The starting design is an antibody Fv with no reliably predicted way of sitting on its target, cytochrome c-550 from Paenibacillus. Every structure and binding effect here is computed, and none is an experimental finding.

Target: MKWTKWTAVILIAIAVAGCGSKAEPNGLEASGSTISKEEVAENTIYKSNCLSCHGAQLEGNMGPALSTIGAKKSKDEIVQIIEDGKGRMSGFKNRLKEEEIHSLAEWLADKK

Starting design: VH: EVQLVESGGGLVQPGGSLRLSCAASGFTLNEYSIHWVRQAPGKGLEWVAAIFANLGQTYYADSVKGRFTISADTSKNTAYLQMNSLRAEDTAVYYCSRFGNGENGIVWGQGTLVTVSS VL: DIQMTQSPSSLSASVGDRVTITCRASQDDDGYFAWYQQKPGKAPKLLIYSADKLQSGVPSRFSGSRSGTDFTLTISSLQPEDFATYYCQQTDWFSVTFGQGTKVEIK

The two are predicted to dock like this:
């Protein structure tokens, strides 16, 4: 009885996930200098901690642009910058969990 | 339309207090830094304080450090400047400003006058 | 913090004159640089952002340039509405520094 409730939900979720295969004819447009506001807004770690200095589309604000940072820095280099800071950017080691820093760095490393 | 509206200015005695408000519309307060800039009569622009509401970080000019407190209520999309221990040299028009990169990054309010006088 | 030294503090000019105003930063520029126009009783108006980019709606007679730590605002042919005070500004990531201002007066 309890199992059938969960399996019905799972089946609906699988159908939704299958329907979530919208046409991705072009994929992400990595060649542009600006990332969509929707994608950035979905990253709550970035939105809460980075956006005011780096921009709602990674375009830069009072801090530098991050839209191509993954072409310049490895994930591990980005982790170190986030943890320790760089120049006038303070480090986040005491503000974010290690998991959050690695997740943010992985997301940024994909921006090329 | 992006807009900033200051309020709360007025006449106050030395040693008194005032709280200024900066109501933002057309953008989310968390997306930018909000600054207070003042201008004494016949004088130039002087930066006073900044808040990065999403970071919970605040910064102050030395002339006001320890006396002024900048804050934000993101649910009301409003920034505040609490001014304590006011002095005659704090007499100025106080502007609220949004800073950012690019052509649409910098916005100024209309200003609110604070007069500190016996 | 960065100091901005603006010169001249005032100047007199005629309609049609070429006007040049200079700001010098005390340190390297690692932030945002702008020029503002301010008329009495009004908030500052953005003219130039990012050192050399013209704000939308600002006449093309205004231009900005940079050479190292020296920043220049140029008005190529002064108009009657350009008599105002001009300020340079630079951010220091978390704070802002203004020049002292240049009052442009009619000769």
């Amino acid at each position: 009885m309890k199992w059938t409730k969960w399996t019905a939900v799972i089946l609906i979720a699988i159908a939704v996930a299958g329907c979530g295969s919208k046409a991705e004819p072009n994929g992400l447009e990595a060649s542009g200098s600006t990332i969509s506001k929707e994608e950035v807004a979905e990253n709550t770690i970035y939105k809460s901690n980075c956006l005011s200095c780096h921009g709602a589309q990674l375009e830069g604000n009072m801090g530098p642009a991050l839209s191509t940072i993954g072409a310049k820095k490895s994930k591990d280099e980005i982790v170190q910058i986030i943890e320790d800071g760089k120049g006038r950017m303070s480090g986040f080691k005491n503000r974010l969990k290690e998991e959050e820093i690695h997740s943010l760095a992985e997301w940024l490393a994909d921006k090329k | 339309e992006v807009q900033l509206v200051e309020s709360g200015g007025g006449l106050v005695q030395p040693g008194g207090s005032l709280r200024l408000s900066c109501a933002a519309s057309g953008f989310t307060l968390n997306e930018y830094s909000i600054h207070w800039v003042r201008q004494a009569p016949g004088k130039g622009l002087e930066w006073v304080a900044a808040i990065f509401a999403n970071l919970g970080q605040t910064y102050y000019a030395d002339s006001v450090k320890g006396r002024f407190t900048i804050s934000a209520d993101t649910s009301k999309n409003t920034a505040y400047l609490q001014m304590n221990s006011l002095r005659a040299e704090d007499t100025a028009v106080y502007y609220c400003s949004r800073f950012g990169n690019g052509e649409n990054g910098i916005v100024w309010g209309q200003g609110t006058l604070v007069t500190v006088s016996s | 913090d960065i100091q901005m030294t603006q010169s001249p503090s005032s100047l007199s000019a005629s309609v049609g004159d070429r006007v040049t105003i200079t700001c010098r930063a005390s340190q390297d520029d690692d932030g945002y640089f702008a020029w503002y126009q301010q008329k009495p009783g009004k908030a500052p108006k953005l003219l130039i952002y990012s050192a050399d980019k013209l704000q939308s709606g600002v006449p093309s007679r205004f231009s900005g340039s940079r050479s190292g730590t020296d920043f220049t605002l140029t008005i190529s042919s002064l108009q009657p509405e350009d008599f105002a005070t001009y300020y340079c500004q630079q951010t220091d990531w978390f704070s802002v520094t203004f020049g002292q201002g240049t009052k442009v007066e009619i000769k």

Numbering runs sequentially along each chain, without an antibody numbering scheme. Each round makes swaps in the running best and is compared with it.

## Round 1

What happens to binding in the heavy-chain G100F variant?

Prediction: It likely goes up. The antibody now adopts a defined pose, with the new CDR-H3 ring against target L51, G55 and N61. Phenylalanine plausibly supplies packing surface that glycine lacks. This becomes the running best.

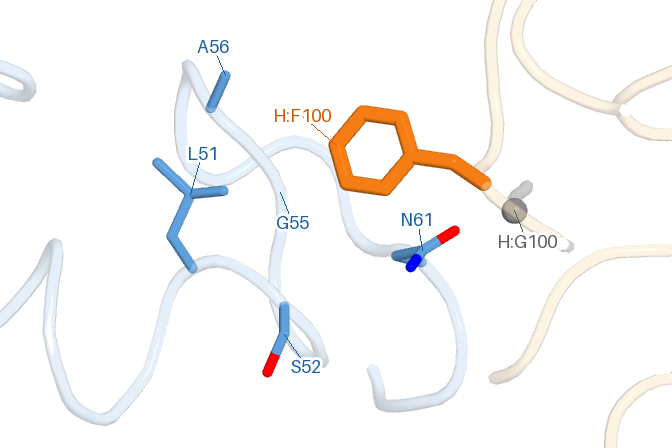
Heavy-chain G100F near target L51, G55 and N61, with the old side chain gray, the new one orange and target residues blue. Only one of the repeated predictions is pictured each time, with dashes for its possible hydrogen bonds; a bond that most other predictions lack is treated as absent in the text.

## Round 2

Could heavy-chain S33P + light-chain Q27L cost the binder some of its grip?

Prediction: Yes, the grip loosens greatly. Heavy-chain S33 only grazes target M62, and light-chain Q27 has no lasting contact, yet the pose becomes uncertain. Proline may distort CDR-H1, but its effect is not isolated. Neither swap is kept.

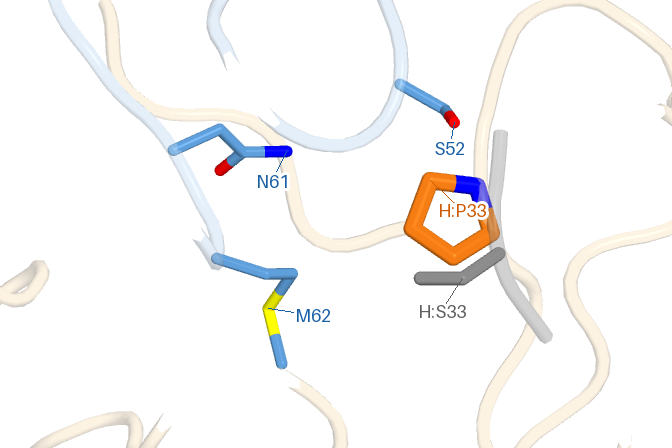
Heavy-chain S33P near target S52, N61 and M62.

## Round 3

Weaker or stronger: the binder with heavy-chain Y59R + light-chain Y32E + F94R?

Prediction: Weaker. Beforehand, light-chain Y32 and F94 lie against target N61 and R88 respectively, while heavy-chain Y59 has no steady partner. Afterward, no clear pose emerges. Trading rings for charges may cost packing and repel target R88. All three swaps are dropped.

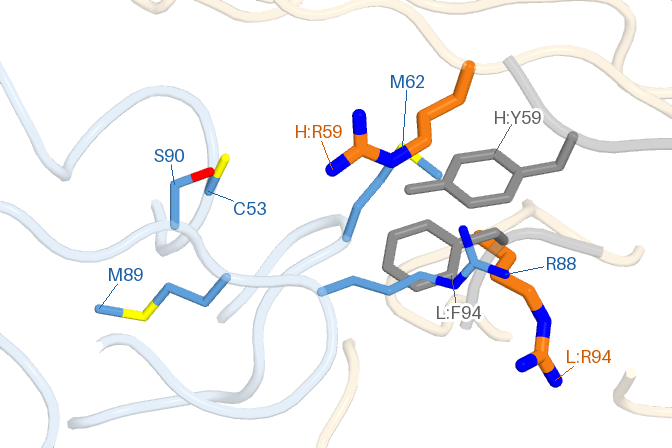
Light-chain F94R + heavy-chain Y59R with target M62, R88 and M89.

## Round 4

After light-chain T91L + W93E + F94V, does the binder bind more or less avidly?

Prediction: Far less avidly, it seems. In the running best, these CDR-L3 residues cover target M62 and R88, with the tryptophan also reaching target H54, G63, P64 and M89. The variant has no dependable pose and is discarded. Losing that broad ring is one possible cause.

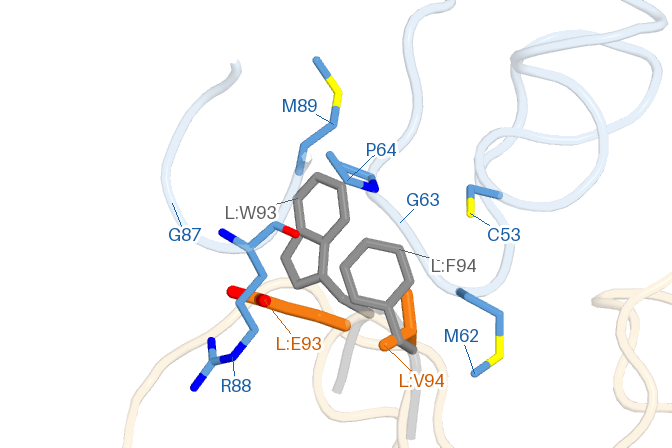
Light-chain W93E + F94V, overlaid on the earlier pose, near target M62, P64 and R88.

## Round 5

Is heavy-chain F52I + F99M worth synthesizing for tighter binding?

Prediction: No, it probably binds much worse. Heavy-chain F52 rests on target C53 and M62, while heavy-chain F99 brushes target N61 and M62. The replacements leave the pose unresolved, suggesting that hydrophobicity cannot substitute for shape. Both phenylalanines stay.

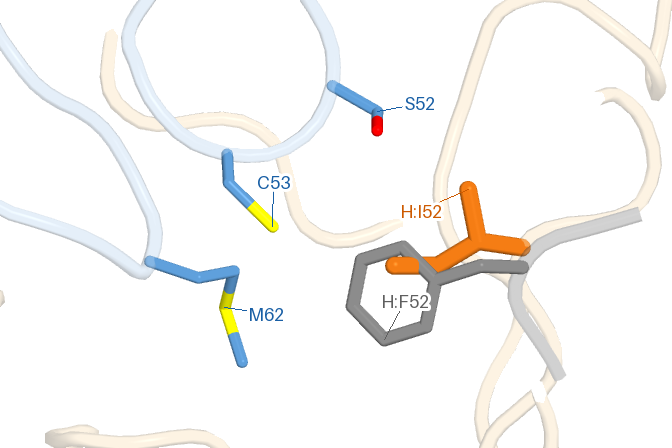
Heavy-chain F52I, overlaid on the earlier pose, near target S52, C53 and M62.

## Round 6

Should we expect heavy-chain L55R + light-chain D30V + S95F to keep, gain or lose binding?

Prediction: Likely to lose it. The original residues meet target N49, P64 and, faintly, M62, respectively. The variant cannot be placed reliably, so the contacts single out no cause. The running best stands.

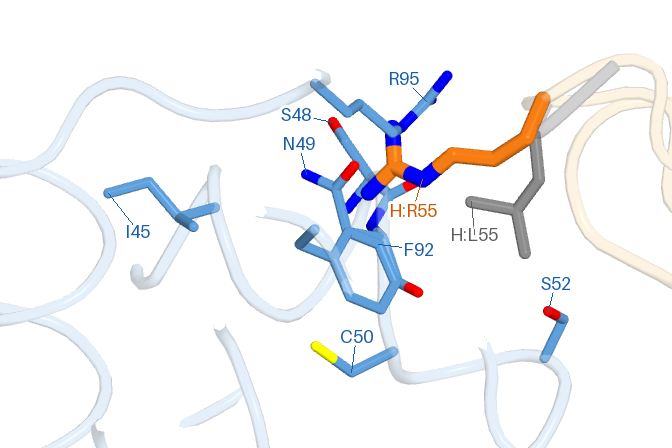
Heavy-chain L55R, overlaid on the earlier pose, near target N49, F92 and R95.

## Round 7

What happens to binding with heavy-chain F100G + light-chain Y32Q?

Prediction: It likely rises sharply. The light-chain tyrosine contacts target N61, whereas glutamine lies against target G63 and hydrogen-bonds to its backbone. The restored glycine gives up the ring's packing and only skims target N61. The pose shifts, and heavy-chain E103 and N104 gain hydrogen bonds to target Q57 and K37 respectively.

This new running best differs from the start only by light-chain Y32Q, so that swap accounts for the predicted gain over the start. A flexible amide seems well suited to this loop's backbone.

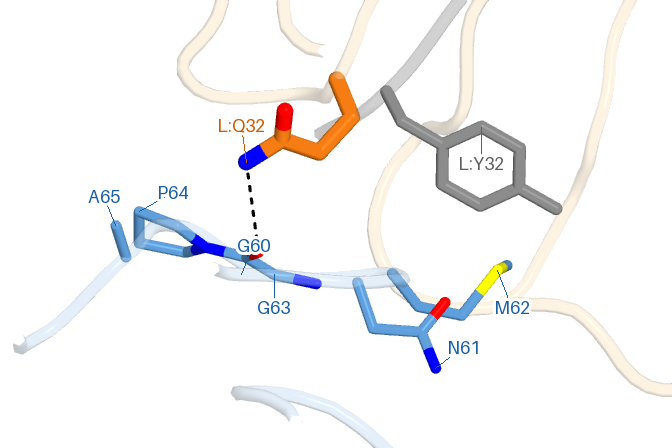
Light-chain Y32Q near target N61, G63 and P64.

## Round 8

Could heavy-chain N101W + light-chain D92W + W93Q weaken the binder's hold?

Prediction: Yes, severely. Light-chain position 92 loses its salt bridge to target R88, and position 93 trades broad packing for a glancing touch. Heavy-chain position 101 exchanges a bond to the target G60 backbone for contacts with target E59 and N61. In the shifted pose, the gains apparently cannot compensate, and nothing is kept.

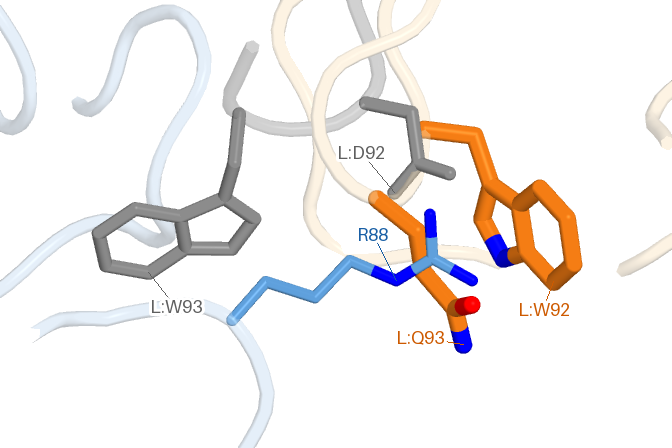
Light-chain W93Q + D92W near target R88, with the old binder overlaid on the new pose.

## Round 9

Weaker or stronger: the binder with heavy-chain E103S?

Prediction: Much weaker. Glutamate hydrogen-bonds to target Q57, while serine merely grazes target E59. The pose moves, and heavy-chain F99 and N101 lose their bonds to target N61 and G60. Glutamate's reach or charge may position the whole CDR-H3 loop, and it stays.

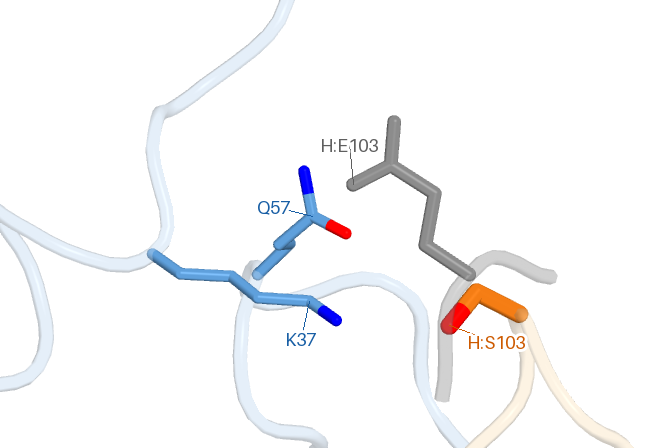
Heavy-chain E103S near target K37 and Q57.

## Round 10

After heavy-chain E31Y + I106T + light-chain D29T, is binding more or less avid?

Prediction: More avid, it seems. Heavy-chain position 31 gives up a salt bridge to target K47, but tyrosine lies along both target K47 and S48 and keeps the backbone bond to target S52. The other two positions have no steady contact before or after. Nearby, light-chain Q32 loses its bond to target G63, while light-chain D30 gains packing against target P64. Added packing may help, though no swap is isolated. All three enter the running best.

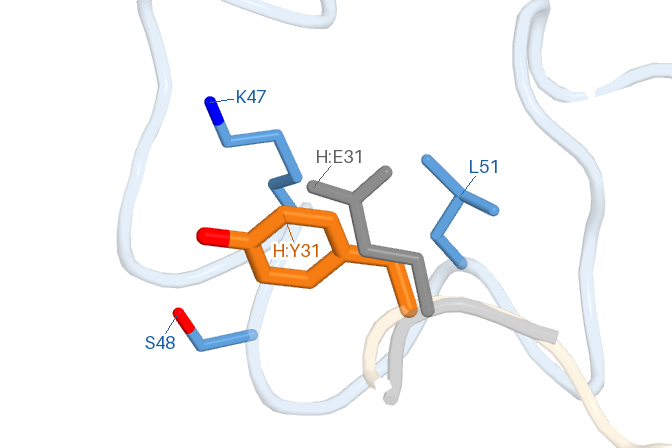
Heavy-chain E31Y near target K47, S48 and L51.

## Round 11

Is heavy-chain N104D + light-chain W93H worth making for tighter binding?

Prediction: No, it probably binds worse. Aspartate replaces hydrogen bonds to target K37, Q57 and E59 with a salt bridge to that lysine. The smaller histidine retains only target R88 from tryptophan's wide footprint, and the pose shifts. The pair is dropped.

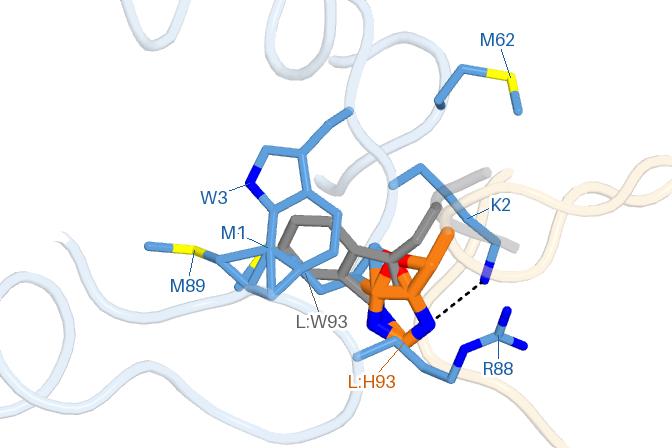
Light-chain W93H near target M62, R88 and M89, with the old binder overlaid on the new pose.

## Round 12

Is heavy-chain N104D alone expected to keep, gain or lose binding?

Prediction: Likely to keep it. The salt bridge to target K37 apparently offsets the lost hydrogen bonds. This points to light-chain W93H as the main liability in round 11. The running best retains asparagine.

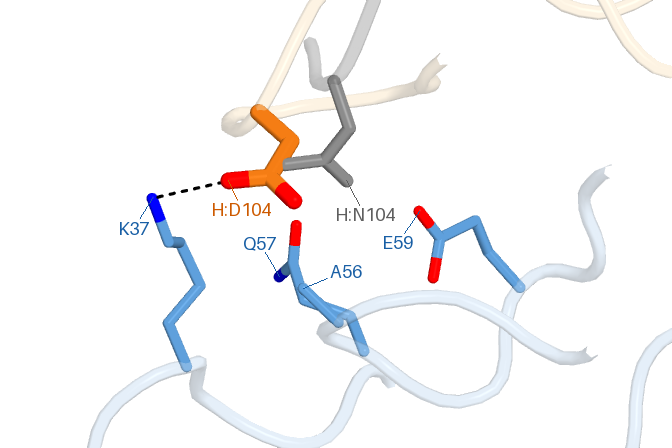
Heavy-chain N104D near target K37, Q57 and E59.

## Round 13

What happens to binding with heavy-chain Y31R + G100K + light-chain T91V?

Prediction: It likely falls steeply. The tyrosine against target K47 becomes a like charge, the glycine beside target N61 gains bulk, and valine lacks threonine's hydroxyl for bonding to the target N61 backbone. Any of these could matter, but there is no trustworthy pose to inspect. None is carried forward.

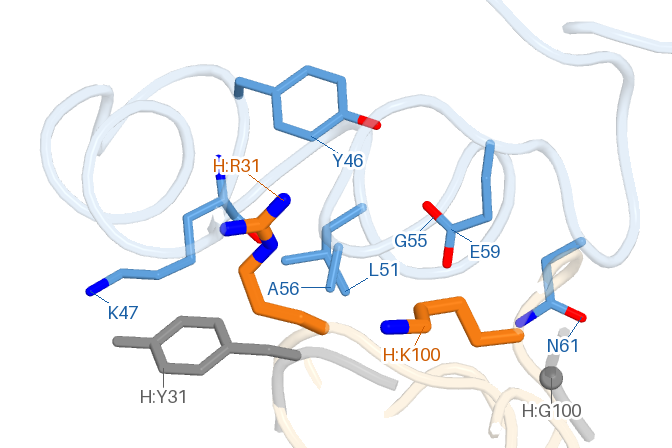
Heavy-chain Y31R + G100K, overlaid on the earlier pose, near target K47, L51 and N61.

## Round 14

Could heavy-chain G102K cost the binder some grip?

Prediction: Yes, a great deal. Neither residue steadily touches the target, so contacts do not explain the loss. Glycine may permit a CDR-H3 turn that lysine disfavors, and it remains.

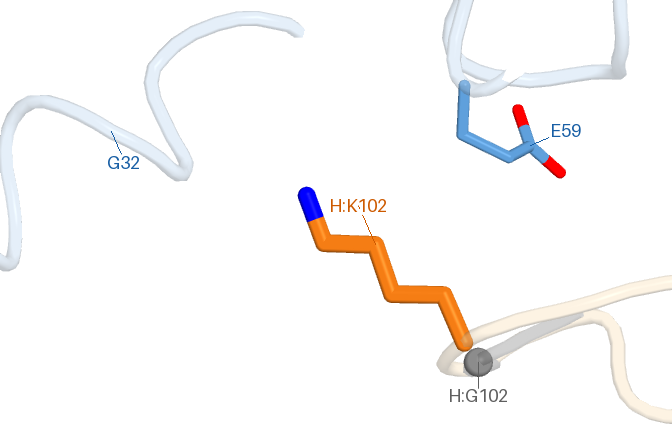
Heavy-chain G102K with target G32 and E59.

## Round 15

Weaker or stronger: the binder with light-chain D92N?

Prediction: Neither. The salt bridge to target R88 gives way to packing and a backbone hydrogen bond with the same arginine. The charge appears dispensable, but the swap is not adopted.

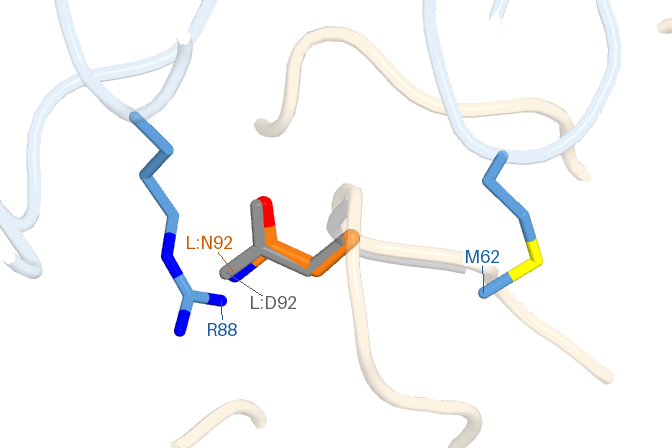
Light-chain D92N near target M62 and R88, with the old binder overlaid on the new pose.

## Round 16

After heavy-chain G102K + light-chain T29D + Q32G, does the binder hold more or less avidly?

Prediction: Much less avidly, it seems. Lysine reaches target E59, but the pose shifts and heavy-chain E103 and N104 lose their bonds to target Q57. Light-chain position 32 now only brushes target N61 and M62, and position 29 still has no partner. The lysine alone could explain the loss. The running best is unchanged.

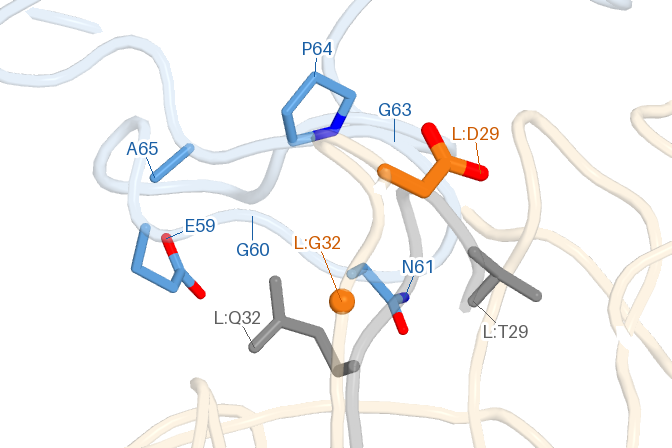
Light-chain Q32G + T29D with target N61, G63 and P64.

## Round 17

Is heavy-chain G102K + N104D + light-chain S95E worth synthesizing for a tighter hold?

Prediction: No, it probably binds far worse. Lysine gains contacts with target S33 and E59, aspartate pairs with target K37, and light-chain position 95 loses its faint touch on target M62. The new contacts seemingly cannot repay the loss of glycine, and the swaps are set aside.

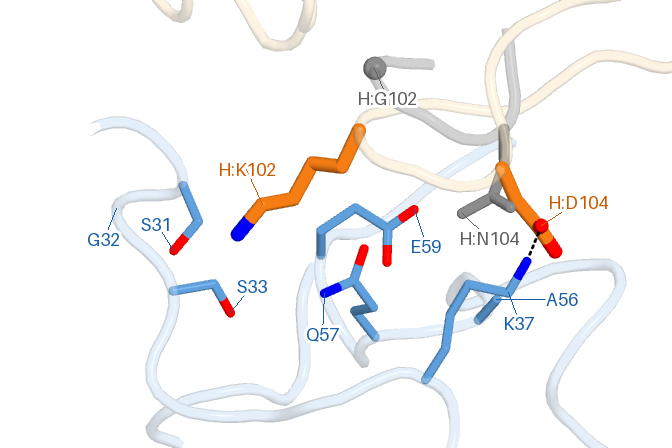
Heavy-chain N104D + G102K near target S33, K37 and E59.

## Round 18

Would heavy-chain G102K + light-chain D92N + S95E keep, gain or lose binding?

Prediction: Likely to lose it, by a wide margin. The salt bridge to target R88 passes from light-chain position 92 to 95, while lysine just grazes target Q57. The missing glycine is again the likeliest cause, and nothing is kept.

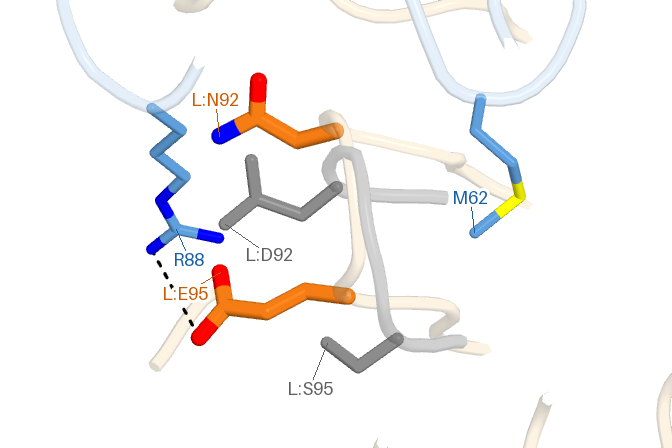
Light-chain D92N + S95E near target M62 and R88.

## What this target wants

The overall best comes from round 10. It carries heavy-chain E31Y + I106T + light-chain D29T + Y32Q, has a confidently modelled interface, and is predicted to bind far better than the start.

Final design: VH: EVQLVESGGGLVQPGGSLRLSCAASGFTLNYYSIHWVRQAPGKGLEWVAAIFANLGQTYYADSVKGRFTISADTSKNTAYLQMNSLRAEDTAVYYCSRFGNGENGTVWGQGTLVTVSS VL: DIQMTQSPSSLSASVGDRVTITCRASQDTDGQFAWYQQKPGKAPKLLIYSADKLQSGVPSRFSGSRSGTDFTLTISSLQPEDFATYYCQQTDWFSVTFGQGTKVEIK

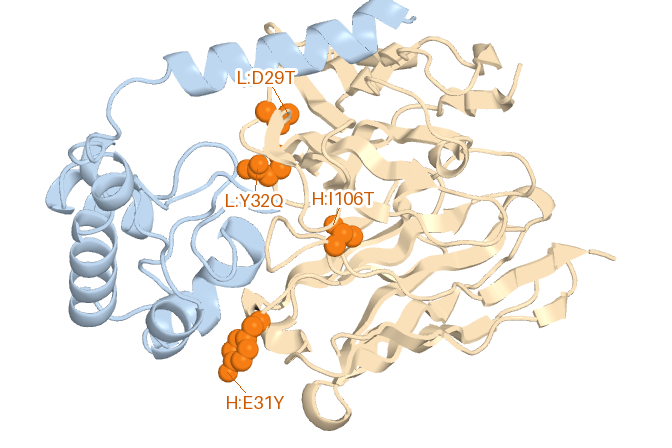
The final complex, with the target pale blue, the binder pale orange and side chains that differ from the start as orange spheres.

The predictions favor large aromatic rings around target C53: light-chain W93 spreads across it to target P64, R88 and M89, and heavy-chain F52 covers it along with target M62. Heavy-chain Y31 adds packing on the helix at target K47 and S48, though its own contribution is untested.

Along the target loop from Q57 to G63, they favor polar side chains, especially glutamine at light-chain 32 and glutamate at heavy-chain 103, with heavy-chain N101 and light-chain T91 bonding to the target backbone. Either asparagine or aspartate serves at heavy-chain 104 and light-chain 92, facing target K37 and R88.

They disfavor shrinking light-chain W93, shortening heavy-chain E103 to serine, and replacing heavy-chain G102 with lysine, even though that glycine makes no steady contact with the target.